Researcher: A lone tyrosine is the only aromatic residue in this site, on helices rich in glutamate and leucine. The target is a transcriptional regulator from Cyanophyceae, possibly just one domain, and the binder is an antibody Fv.

Target sequence: MTLTFNSDIYSQLLSQHQPRIIKTEEKNEKFLETVEELLSRSNLTPEEDALLELLVKLIEDFEDKHYQLNSSTPFARLMEARSLEQADLVEILGYSDEIVTKT

Starting design: VH: DVQLVESGGGLVQPGGSRKLSCSASGFNFRVFDMHWVRQAPEKGLEWVAYIKRTGSKKYYADTVKGRFTISRDDPKNTLFLQMTSLRSEDTAMYYCVRQFGLPPLSFLIFWGQGTTLTVSS VL: DIVMTQATSSVPVTPGESVSISCRSSKSLLVYKGHNLLYWFLQRPGQSPQLLIYRASTRASGVPDRFSGSGSGTAFTLTISRLEAEDVGVYYCMQSLQARLTFGAGTKLELK

The two are predicted to dock like this:
């Protein structure tokens, strides 16, 4: 049995959660909380399922841009290697992340 | 309840082919990355393959590259591993593993029950 | 590729004692907000791996507080205080910094 997608219900979810491109850690954390709550449910309506998928995409985009996680492209692998060197330097020398993380 | 149930193992001759399945239930399958991980008898864990939640990225261990293909059918909540040119060293318990790719929710990792593949004459 | 090393393959244990298991990675697993992308699993005989610790130091739901994880960057430790007989099995560390997951070779705890 497939539930039919209801655009009015989806509009209410969008109004409630106001998903948008994430620009801040605070917003990212709020959307992560919403994702965790949705994933804790046994079943989702089609509208909740669409919201979940949208939020996961938005969070993934934010974290990829700001933390460079789980990448296997040659460029991203090079940046991961450099991140290890940065972390070791900060730990050994006591420099702040601000000094190490910029171009 | 979250469940991952693998199937399709059994006895296969070297050079043969086999398709493993992993049936998912109790969660929204399409927002998770998925892996196959295997364990040879009395050995450690070896990662085999990965597929991103969108299906847009697939990665393979060097030991299986060119012979194995990971795929997913999100409407059916099913992960697959198509194996060809099987060798005796492919003998193992095969697990499917769900992973949420965002660090704050990394506790959502979950292992299936496993299915045994035996490659022997 | 990220190599995960568990130098000790087996540790004989007695219930009630404290035990520590080491894991090292060839690359720092530290990412934003102090998160380390390091898991600890217990595999009991005949069972699938069970999550104990995620992000190096956070216990999974339902895991007793006698299990604790510590460490950061490239060196990690799982400590079991007041070990119980049910804690025997093989302990694996795993990194998830890359999609290509890698595991330590495992450390087996066995009753003396």

Numbering runs sequentially along each chain. What does the first trial, heavy S56N, do?

Modeller: It is predicted to be neutral. Every outcome and structure here comes from computation, not measurement. Neither side chain at this CDR-H2 position holds a steady contact, and although the pose shifts and heavy P103 leaves target L69, the starting sequence remains the working design.

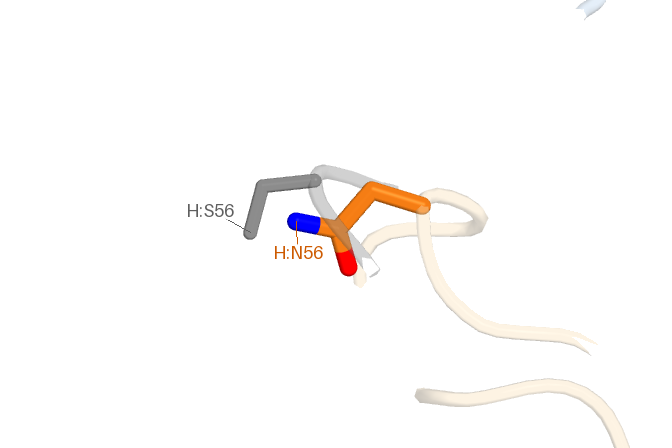
Heavy S56N, with no target residue near enough to draw; close-ups show old side chains in gray, new ones in orange and target residues in blue. In every panel, a dashed line is a polar contact in that particular model; the description keeps to bonds found in a majority of the models.

Researcher: What about heavy P103V, in CDR-H3?

Modeller: That ranks worse. Proline rests against target L69, while the valine variant cannot be placed reliably. Proline restricts the backbone, so it may help shape the loop.

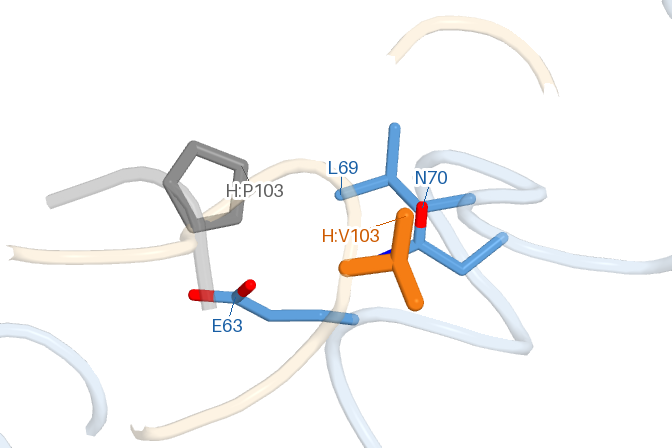
Heavy P103V laid onto the earlier pose, with target E63, L69 and N70.

Researcher: And heavy L108Y, in the same loop?

Modeller: It is predicted to be beneficial and enters the working design. Leucine only grazes target L39, whereas tyrosine packs against both L39 and E36, so the longer ring seems to fill available space. As the pose shifts, heavy L102 gains target V56, heavy L105 gains V35 and light K33 packs against E29, though heavy N28 leaves L52.

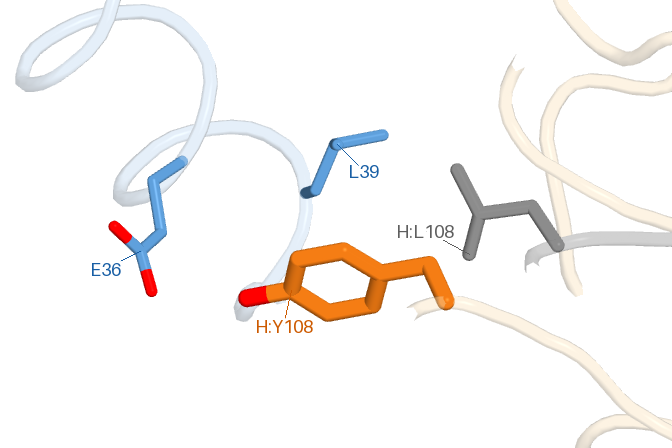
Heavy L108Y, with target E36 and L39.

Researcher: How does heavy N28H fare?

Modeller: Predicted binding is weaker. This CDR-H1 asparagine hydrogen-bonds to target D49. With histidine the pose is uncertain, so what replaces that bond is unknown.

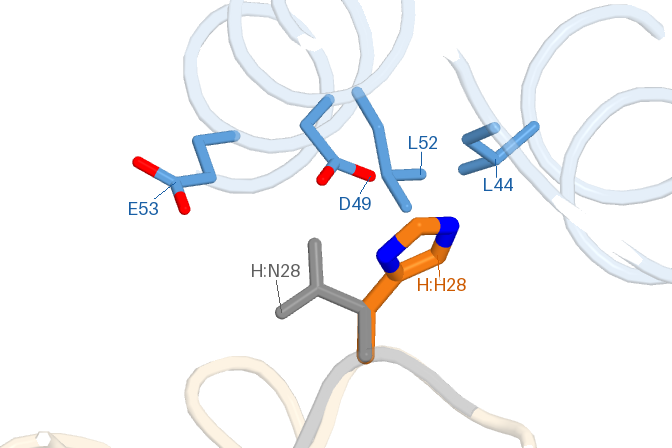
Heavy N28H laid onto the earlier pose, with target L44, D49, L52 and E53.

Researcher: What happens with heavy L102A?

Modeller: It is inferior by the score. The CDR-H3 leucine lies against target V56, I59 and E60, and the alanine variant has no dependable pose. A single methyl group probably covers too little of that largely nonpolar patch.

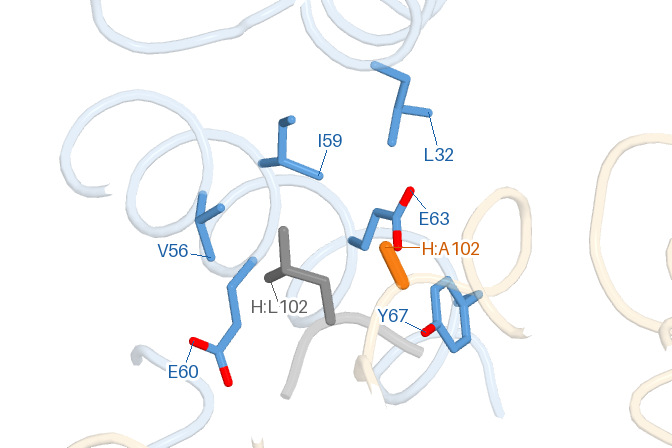
Heavy L102A, with target residues including V56, I59 and E60.

Researcher: And heavy Y108K?

Modeller: It is predicted to be severely damaging, and its placement is uncertain. Lysine could in principle pair with target E36, but it lacks the broad face tyrosine lays across E36 and L39. Packing appears to matter more than charge here.

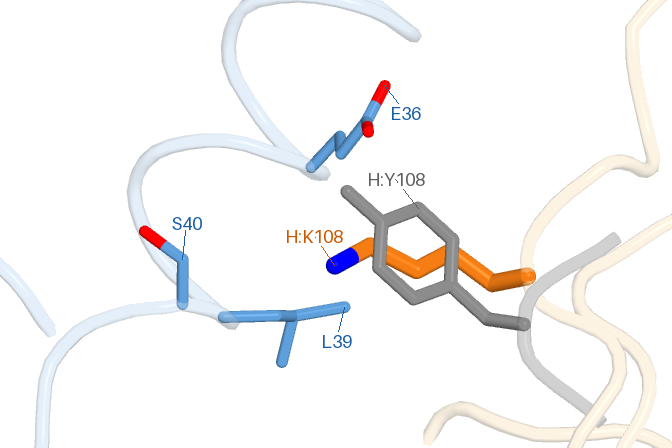
Heavy Y108K, with target E36, L39 and S40.

Researcher: What does heavy F100I do?

Modeller: It ranks far worse. This CDR-H3 phenylalanine spans target V35, L39 and V56, and no clear pose emerges with isoleucine. Both are hydrophobic, so the ring's reach and flat shape probably matter.

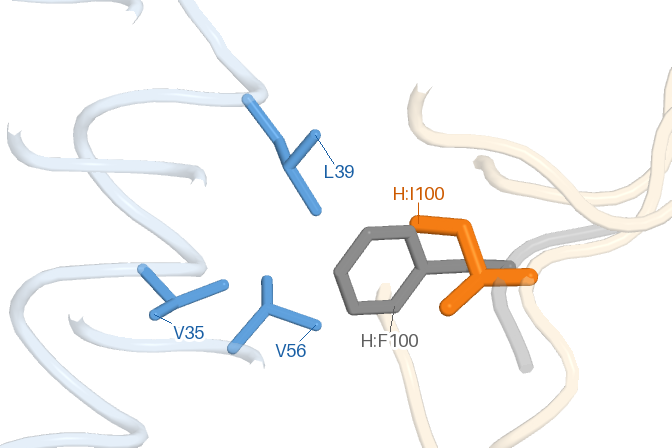
Heavy F100I laid onto the earlier pose, with target V35, L39 and V56.

Researcher: How about light L97H, in CDR-L3?

Modeller: It is predicted to be tolerated, with no gain, so leucine stays. The starting design has a backbone hydrogen bond from here to target N70, but the working design has no lasting contact. The pose moves, and histidine finds none either.

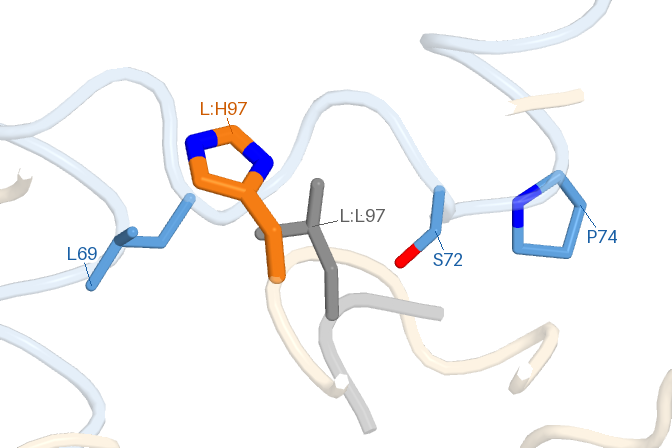
Light L97H, with target L69, S72 and P74.

Researcher: And heavy L102F?

Modeller: It is predicted to be deleterious. Phenylalanine keeps leucine's contacts with target V56, I59 and E60 and adds E63. The shifted pose also brings heavy N28, V31 and F107 against target L52, V56 and E36, respectively. These gains don't explain the result, but taken with alanine, it suggests leucine's size suits the spot.

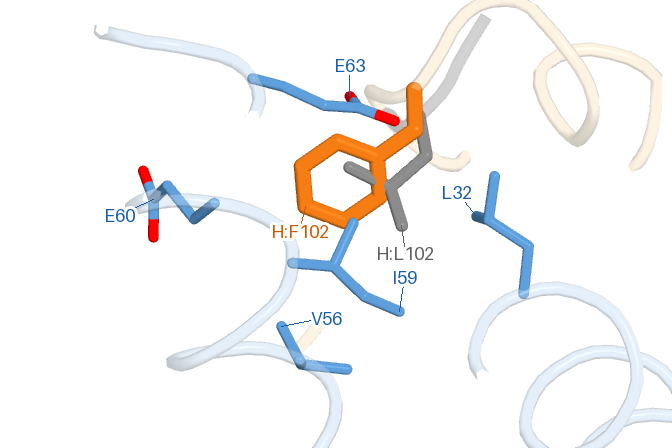
Heavy L102F, with target residues including V56, I59, E60 and E63.

Researcher: What comes of heavy F32Y, in CDR-H1?

Modeller: Predicted binding is much weaker. Phenylalanine sits against target L39, while the tyrosine variant yields no trustworthy pose. The only addition is a hydroxyl, which may be crowded or lack a polar partner.

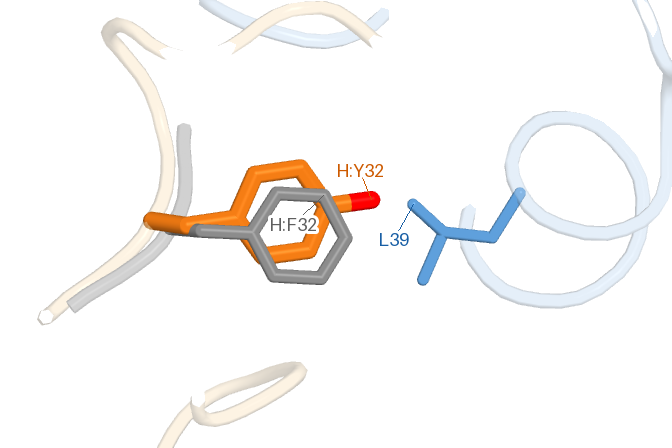
Heavy F32Y laid onto the earlier pose, with target L39.

Researcher: And heavy P103R?

Modeller: It ranks worse. Proline now only brushes target E63, and arginine leaves the pose unresolved despite that nearby acid. As with valine, losing proline's backbone constraint is a plausible cause.

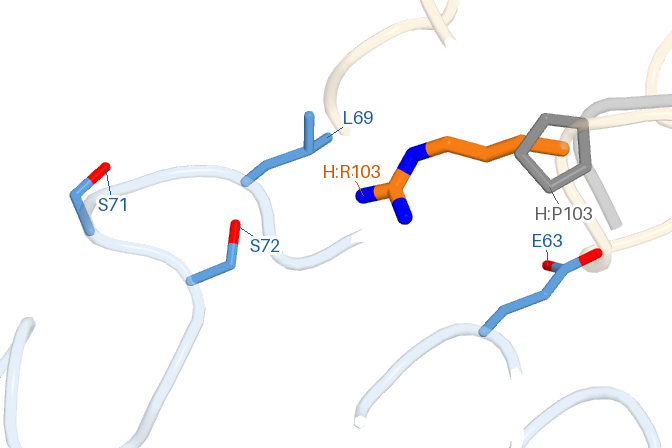
Heavy P103R, with target E63, L69, S71 and S72.

Researcher: What about light V31H, in CDR-L1?

Modeller: It is superior by the score and joins the working design. Valine touches target T73, whereas histidine packs against Y67, the site's tyrosine, perhaps benefiting from contact between rings. In the altered pose, light Y32 meets target H66, and light K33 trades packing against E29 for a salt bridge with E25.

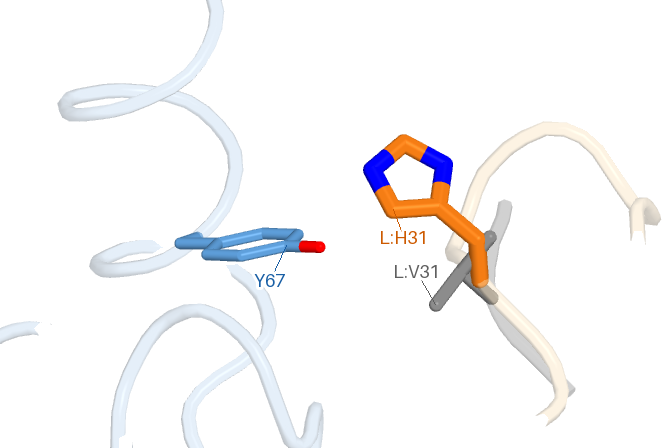
Light V31H beside target Y67, with the old binder laid onto the new pose.

Researcher: How does heavy N28H do in this background?

Modeller: It is predicted to be damaging. Asparagine's hydrogen bond to target D49 gives way to histidine packing against L44. The pose shifts too, separating heavy L105 from target L32 and heavy Y108 from E36, so the cost may extend into CDR-H3.

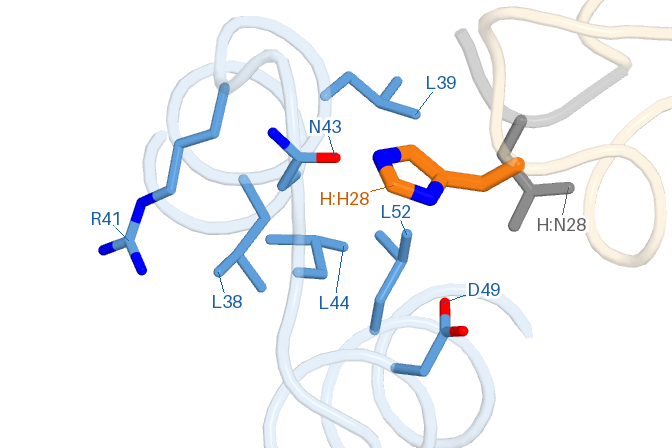
Heavy N28H, with target residues including L44, D49 and L52.

Researcher: And heavy P104R, in CDR-H3?

Modeller: It is predicted to be advantageous and is carried forward. Proline packs against target L32 and E63. In a shifted pose, arginine keeps L32, leaves E63, lies along E29 and forms salt bridges with E29 and E36. Its long stem and charged tip seem well matched to a leucine flanked by acids.

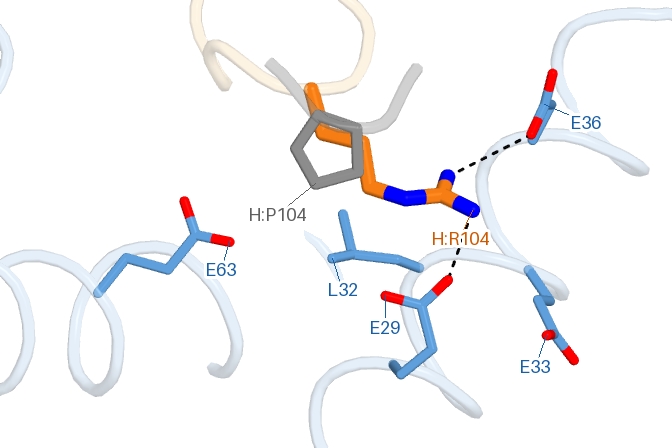
Heavy P104R, with target E29, L32, E33, E36 and E63.

Researcher: What does heavy G101S do in that loop?

Modeller: Predicted binding is stronger, and the working design takes it. Glycine has no stable contact at this stage, and serine only skims target V56. The pose adjusts so that heavy L102 gains V56, while heavy R104 loses its E36 salt bridge and its packing against E29. The contacts don't clearly explain the gain; serine may steady the loop.

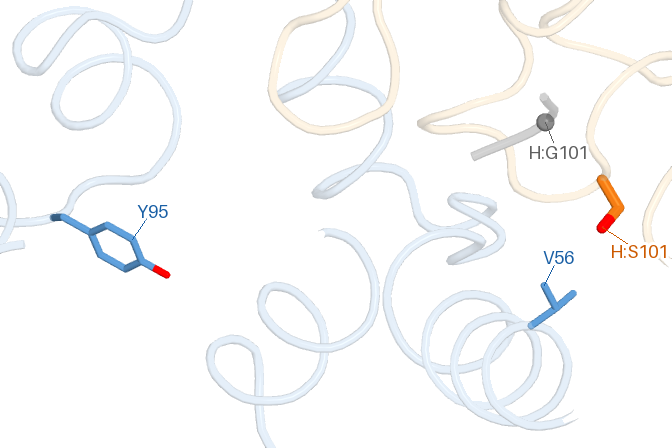
Heavy G101S, with target V56 and Y95.

Researcher: And heavy N28H with those changes in place?

Modeller: It is inferior by the score. Asparagine now hydrogen-bonds to target D49 and E53 and packs against L52. Histidine keeps both bonds but packs against those two acids instead of L52, and heavy Y108 again loses its packing against E36. Across all three backgrounds, the bulkier ring may simply fit less well.

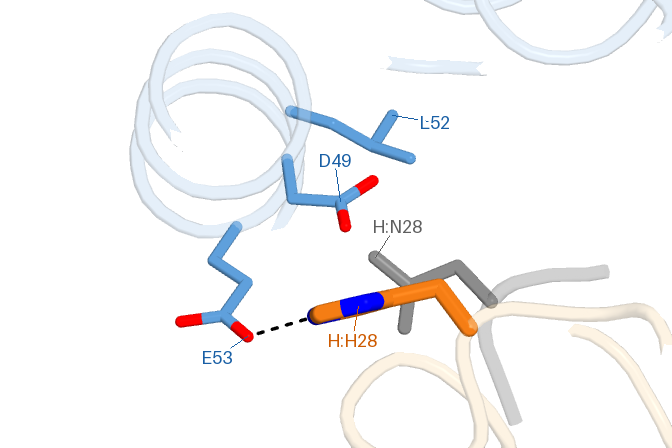
Heavy N28H, with target D49, L52 and E53.

Researcher: Which design comes out best overall?

Modeller: The one combining heavy G101S/P104R/L108Y with light V31H. It ranks far better than the start, and its interface is predicted with confidence, though real binding is unknown.

Final design: VH: DVQLVESGGGLVQPGGSRKLSCSASGFNFRVFDMHWVRQAPEKGLEWVAYIKRTGSKKYYADTVKGRFTISRDDPKNTLFLQMTSLRSEDTAMYYCVRQFSLPRLSFYIFWGQGTTLTVSS VL: DIVMTQATSSVPVTPGESVSISCRSSKSLLHYKGHNLLYWFLQRPGQSPQLLIYRASTRASGVPDRFSGSGSGTAFTLTISRLEAEDVGVYYCMQSLQARLTFGAGTKLELK

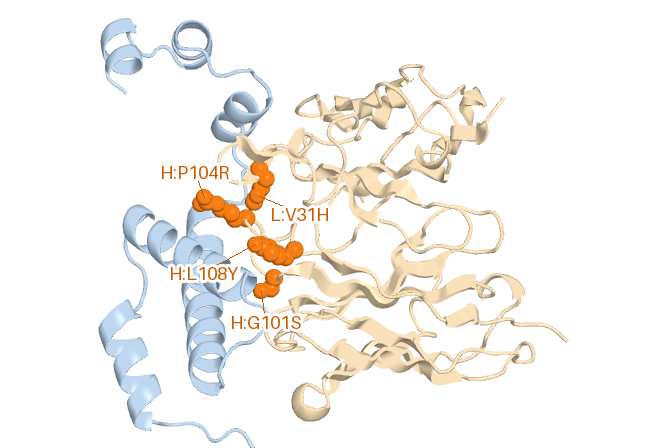
The whole final complex, with the target pale blue, the binder pale orange and side chains that differ from the start as orange spheres.

Researcher: What does this target want from a binder?

Modeller: The predictions favor closely fitted nonpolar side chains over target V35, L39, V56 and I59: phenylalanine at heavy 32 and 100, and leucine at heavy 102. Tyrosine at heavy 108 covers target L39 and, in the final model, hydrogen-bonds to E36.

The surrounding acids take polar and positive partners. Heavy N28 meets target D49 and E53, heavy R104 pairs with E29, and light K33 with E25 and E29. Heavy K52 and R53 pair with target E60, though neither is varied here. Serine at heavy 101, proline at heavy 103 and histidine at light 31 are also favored, perhaps through loop shape, as none has a firm contact in the final model.

The predictions argue most strongly against a hydroxyl on heavy F32, isoleucine at heavy 100 and lysine at heavy 108. They also disfavor shrinking or enlarging heavy L102, replacing heavy P103, and histidine at heavy 28. Even on this acidic surface, added positive charge appears useful only where the side chain also fits.